# Editing a minibinder against an Aminobacter methylase

The target is a methylase involved in ubiquinone/menaquinone biosynthesis, from Aminobacter.

Target sequence: MTAEHEHGAEDHVARNYDHIADRYAVHFCDELERKAFDRLMLDWLVDRTRSGTLCDLGCGPGHVAAYLARRASSVVGIDISPRMVAGARGRYRGITFQQGNMLDLDGVLEATFAGISCFYSIVHLRRDQLRDAFREMHRVLTPQGWLLLAFHVGEERCHVREFLGRTVDLDFQFFLPGEICKALEKAGFTVREALLREPYAGAEVETQRSYIWAQRA

Starting binder: MSLDELLEKIYELAVEFMKNYDEVTDETISKFLKIVRKEIPPEDLKQLSYISLRFVAKVFMEKTIKERRQ

All structures and binding effects described here are predicted by computation, and none has been measured in a laboratory.

## 1. F55Y

What does F55Y do in the binder's fourth helix? It is predicted to impair binding severely. F55 lies against target M41, W44, E193, L195 and W213. Tyrosine keeps these neighbours and adds a hydrogen bond to W213, while some packing on target R197, E198 and Y200 is lost elsewhere. Placing a hydroxyl in this largely nonpolar site may cost more than the bond repays. The starting binder remains the working design.

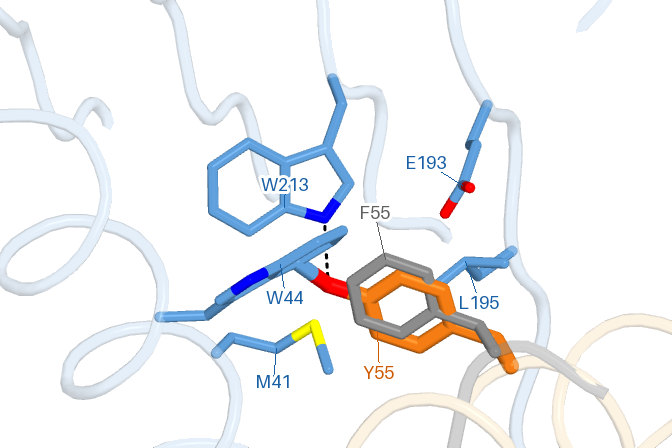
F55Y is shown with the old side chain in gray, the new one in orange, and target M41, W44, E193, L195 and W213 in blue. Each close-up shows one of several predicted models, with close polar atoms joined by dashes; the text counts only contacts that most of the models share.

## 2. L3A and Q47E

How does the binder fare with L3A in its first helix and Q47E in its third? Computed binding goes down, and both edits are dropped. L3 rests on target R197 and Y200, whereas alanine only grazes A36 and Y200. Binder E47 keeps the backbone hydrogen bond to target E198 but loses the packing, and brings a negative charge near that glutamate. Either edit could be responsible.

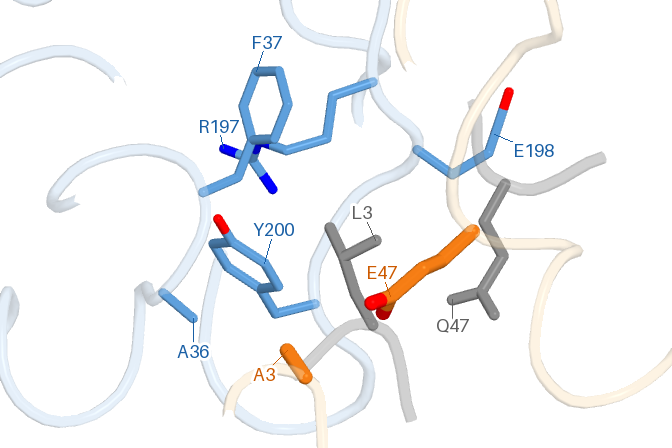
L3A and Q47E appear with target A36, F37, R197, E198 and Y200.

## 3. D4K and L7Y

What if the first helix takes D4K and L7Y together? The variant is far less likely to bind, by the model. In the working design, D4 hydrogen-bonds to target Y200 and the A36 backbone, and L7 touches A36 and F37. The variant cannot be placed reliably, so the reversed charge and the bulkier ring both remain suspects.

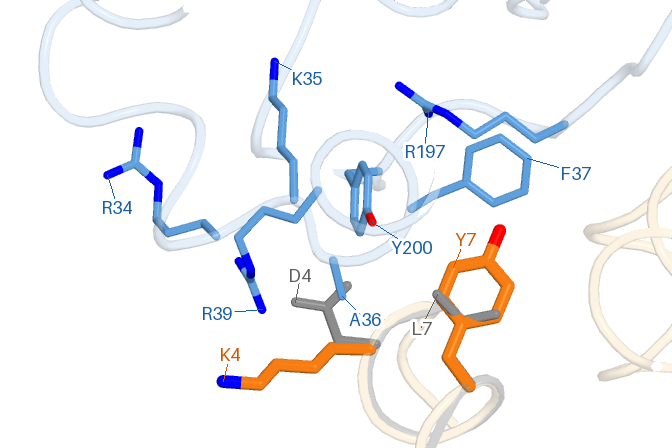
D4K and L7Y are laid onto the working design's pose near target A36, F37, R39 and Y200.

## 4. L3R and S52Q

What comes of pairing L3R with S52Q in the fourth helix? Computed binding goes down sharply, and no dependable pose emerges. The edits replace a leucine lying against target R197 and Y200 and a small serine bonded to the target's L196 backbone. Longer polar side chains may fit poorly, but this step cannot separate their effects.

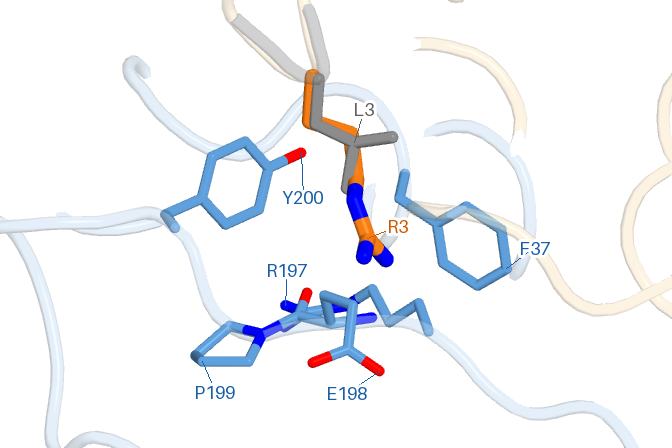
L3R is overlaid on the working design's pose beside target F37, R197, E198 and Y200.

## 5. R37H

How does R37H in the binder's second helix play out? It is predicted to improve binding and enters the working design. Neither side chain keeps a steady contact with the target, and elsewhere binder L3 and Q47 lose their packing against target R197 and E198, respectively. The contacts do not explain the gain.

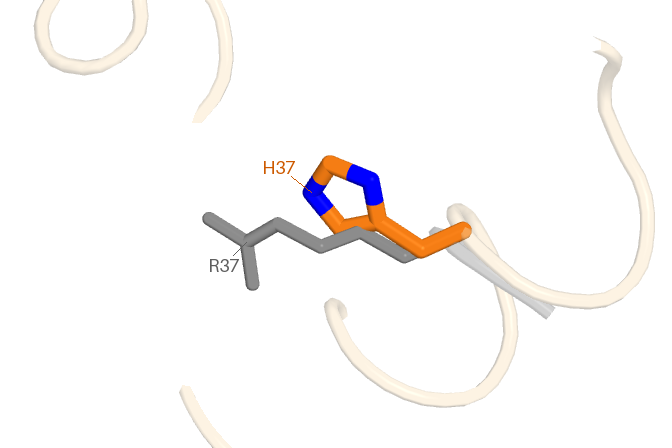
R37H is shown with no target residue near enough to draw.

## 6. L3Y

What happens with L3Y? This variant is less likely to bind, by the model, so leucine stays. L3 now touches only target Y200, while tyrosine also reaches F37 and R197 and bonds to the E198 backbone. Next door, binder D4 gains a salt bridge to target R39 but loses its hydrogen bonds to A36 and Y200. The ring may win its contacts at its neighbour's expense.

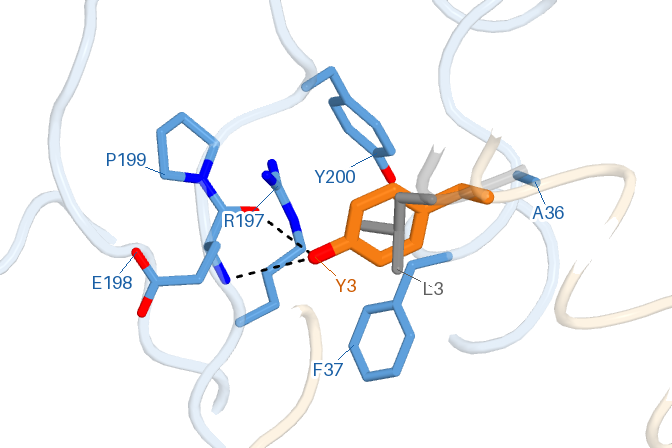
L3Y sits among target A36, F37, R197, E198 and Y200.

## 7. S49V

What does S49V do in the loop before the fourth helix? It is predicted to impair binding greatly. The backbone of binder S49 hydrogen-bonds to that of target L196, and with valine the model finds no trustworthy placement. Valine has the same backbone groups, but its branched side chain might disfavor the loop shape that presents them.

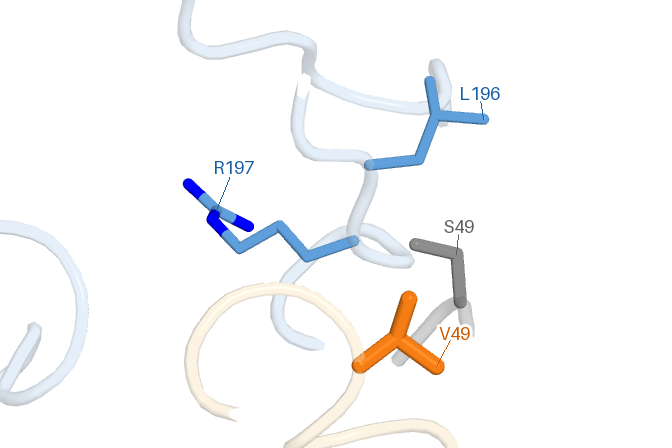
S49V is laid onto the working design's pose next to target L196 and R197.

## 8. L3M and K46Y

Where does L3M lead when combined with K46Y in the third helix? Computed binding goes far down. Methionine keeps the contact with target Y200 and adds A36, while lysine and tyrosine at binder position 46 each just brush target E198. Binder D4 again trades its hydrogen bonds for a salt bridge to target R39. That shift may contribute, though neither edit is isolated.

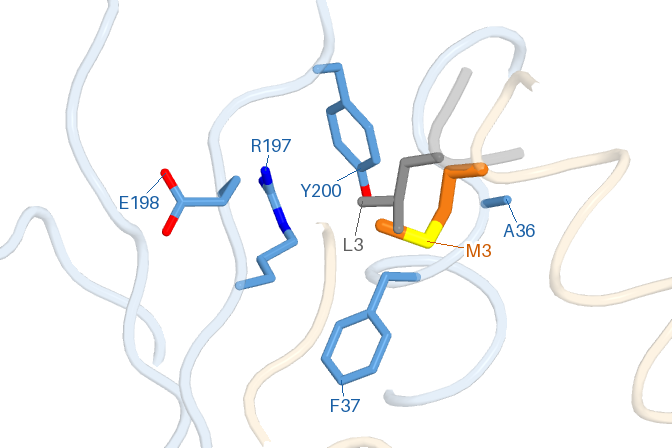
L3M is drawn with target A36, F37, R197, E198 and Y200.

## 9. F55Y

How does F55Y fare now that the binder carries H37? The variant is much less likely to bind, by the model. Tyrosine again keeps phenylalanine's neighbours and bonds to target W213. This time no packing is lost elsewhere, which points toward the hydroxyl itself as the difficulty.

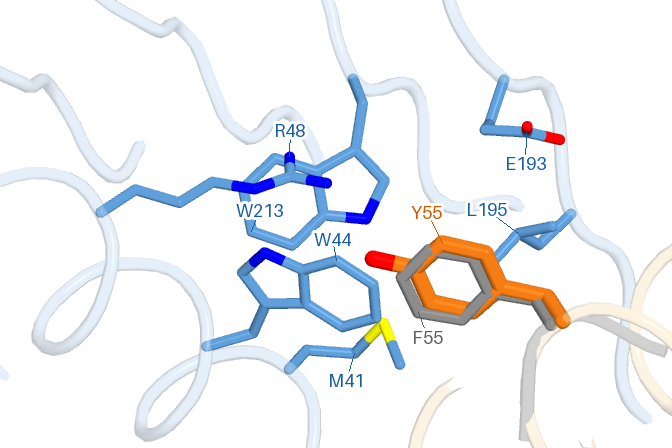
F55Y faces target M41, W44, R48, E193, L195 and W213.

## 10. L3V

What follows from L3V? Computed binding goes down steeply. Valine keeps target Y200 as a neighbour and adds A36, but binder D4 loses its hold on Y200, and binder S49 loses its backbone pairing with target L196. A shorter, branched side chain may change how the whole binder sits.

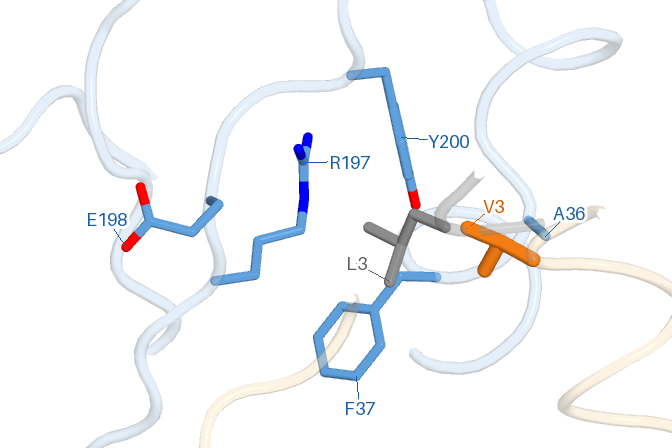
L3V appears beside target A36, F37, R197, E198 and Y200.

## 11. L3F and F55L

What if two binder residues swap identities, through L3F and F55L? The swap is predicted to impair binding heavily and leaves no reliable pose. It puts a larger ring where L3 meets target Y200 and removes the one that lies against target W44 and W213. Crowding at the first site and underfilling at the second are both plausible.

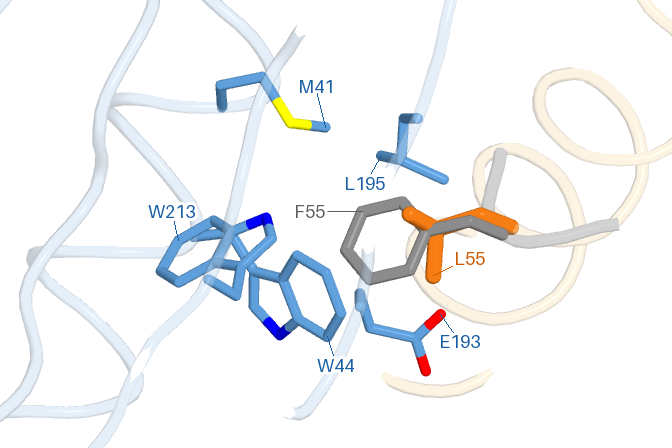
F55L is overlaid on the working design's pose with target M41, W44, E193, L195 and W213.

## 12. D4N

What does D4N do in the first helix? Computed binding goes up, and the working design takes the edit. Asparagine preserves aspartate's contacts with target A36 and Y200 and adds a hydrogen bond to the R34 backbone. Its amide can donate hydrogen bonds as well as accept them, which probably suits these backbone groups better than a carboxylate does.

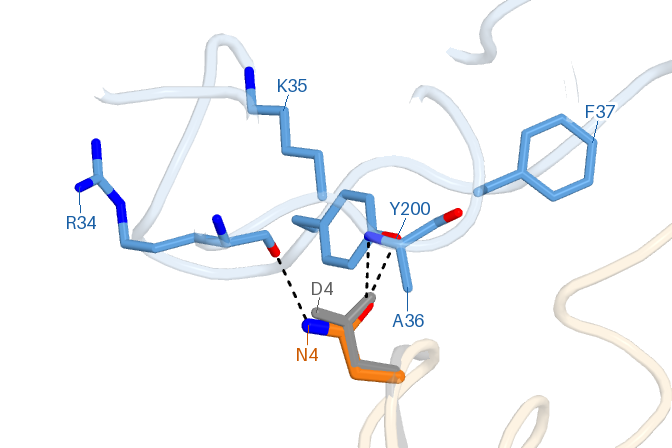
D4N is shown near target R34, K35, A36, F37 and Y200.

## 13. L7M and I51A

How do L7M in the first helix and I51A in the fourth work together? The variant is more likely to bind, by the model, and both edits are carried forward. Methionine keeps leucine's contacts with target A36 and F37 and extends to L40. Binder I51 only skims target E193, A194 and L195, and alanine skims the latter two.

Elsewhere, binder S49 gains a hydrogen bond to the target's L196 backbone, S52 meets target F37, and F55 meets target L40. Binder N4 loses its A36 packing and Y200 hydrogen bond, and V56 leaves L40. The interface seems to resettle, but this step alone cannot credit either edit.

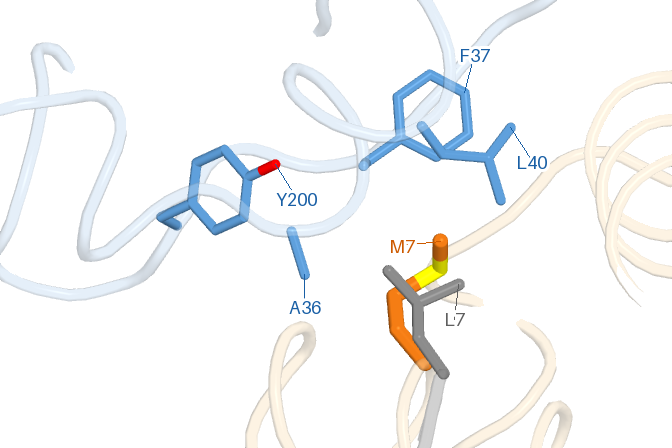
L7M lies alongside target A36, F37, L40 and Y200.

## 14. F55Y

With N4, M7 and A51 in the binder, what does F55Y do? It is predicted to impair binding strongly. Tyrosine still touches target M41, W44, L195 and W213, but loses L40 and E193 and forms no hydrogen bond to W213. With or without that bond, the site appears to tolerate the hydroxyl poorly.

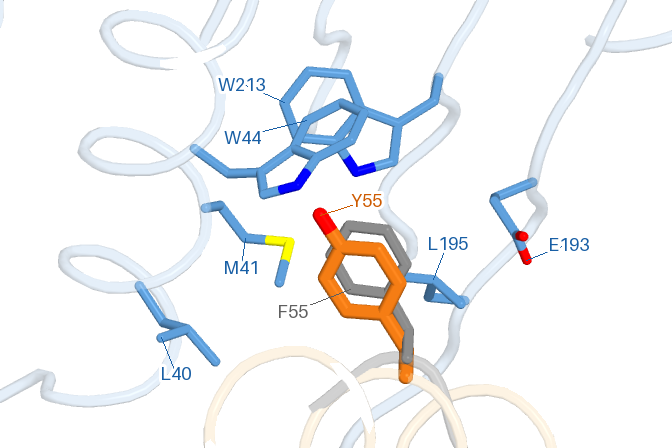
F55Y is surrounded by target L40, M41, W44, E193, L195 and W213.

## 15. L3R

What about L3R on its own? Computed binding goes down by a wide margin. Arginine touches target Y200 as leucine does, but binder N4 moves its hydrogen bond from the target's R34 backbone to that of E33 and comes away from Y200. Every position 3 variant with a usable pose disturbs residue 4, which suggests that leucine helps seat its neighbour.

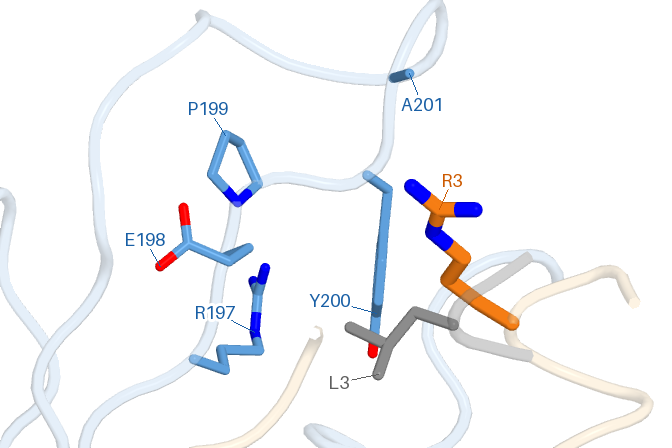
L3R is drawn near target R197, E198, P199, Y200 and A201.

## 16. M7L

What happens when M7L restores the original leucine? Computed binding stays about level, and the working design keeps methionine. Leucine gives up target L40 and binder S52 leaves target F37, while binder N4 recovers its A36 packing and Y200 hydrogen bond. Since either residue serves at position 7, I51A is the likelier source of the gain in step 13, perhaps because a smaller side chain lets the fourth helix settle.

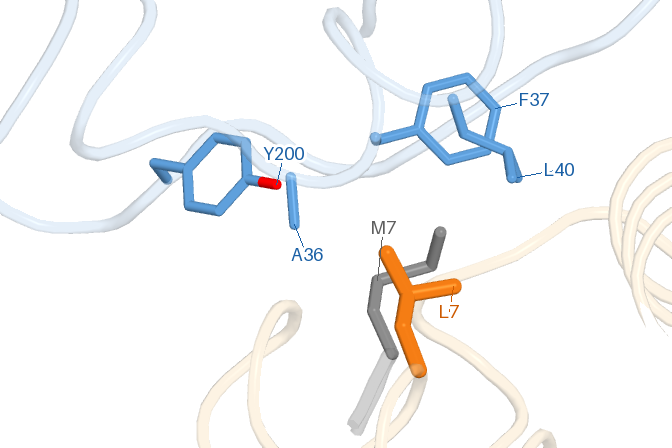
M7L appears with target A36, F37, L40 and Y200.

## 17. K66R

What does K66R do near the end of the fourth helix? The variant is about as likely to bind, by the model, so lysine stays. Both side chains form a salt bridge with target D47. Arginine avoids lysine's close approach to the like-charged target R50, with no evident benefit.

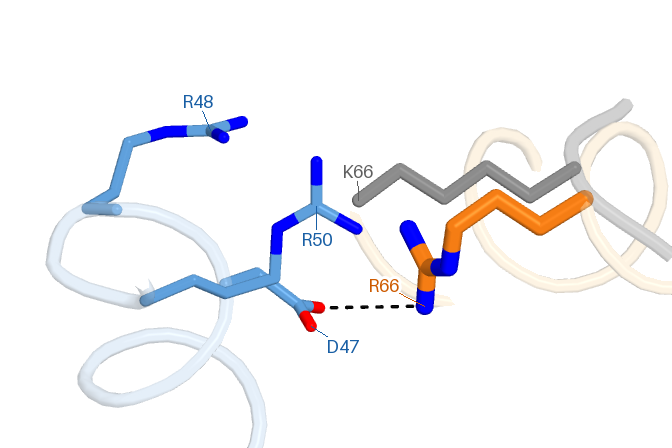
K66R is shown beside target D47, R48 and R50.

## What does this target want from a binder?

The best design overall carries D4N, L7M, R37H and I51A. It is far more likely to bind than the starting binder, by the model, and its interface is predicted with confidence.

Final binder: MSLNELMEKIYELAVEFMKNYDEVTDETISKFLKIVHKEIPPEDLKQLSYASLRFVAKVFMEKTIKERRQ

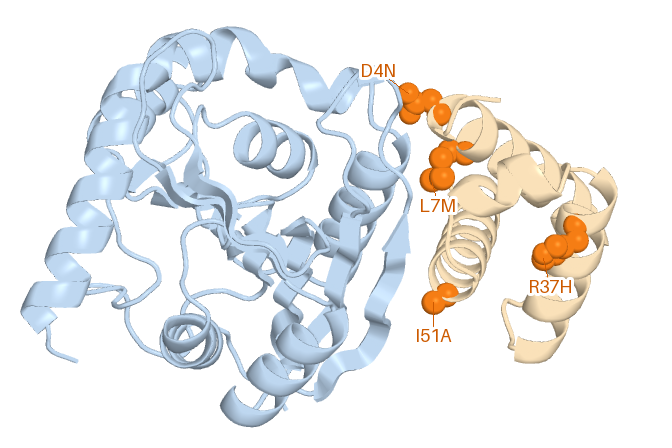
The final complex shows the target in pale blue and the binder in pale orange, with side chains that differ from the start as orange spheres.

The predictions favor a nonpolar face on the binder's fourth helix, with phenylalanine at 55 against target L40, M41, W44, L195 and W213. Binder L48, V56, V59 and F60, none of them edited, extend the cover over target F37, L40 and W44. Beside them, binder Q47, S49 and S52 hydrogen-bond to the target backbone at E198 and L196, and a small residue appears to suit position 51.

On the first helix, the predictions favor leucine at 3 against target Y200, asparagine at 4 for the target's R34 and A36 backbone, and either methionine or leucine at 7. Lysine and arginine serve alike at binder position 66 opposite target D47. Histidine is preferred to arginine at binder position 37, for reasons the contacts do not reveal.

The edits to avoid, by the model, are tyrosine at 55, valine at 49, and tyrosine, valine or arginine at 3. An added contact is a poor guide on its own, especially when it brings a polar group into the nonpolar patch or comes at the cost of existing hydrogen bonds to the target's backbone.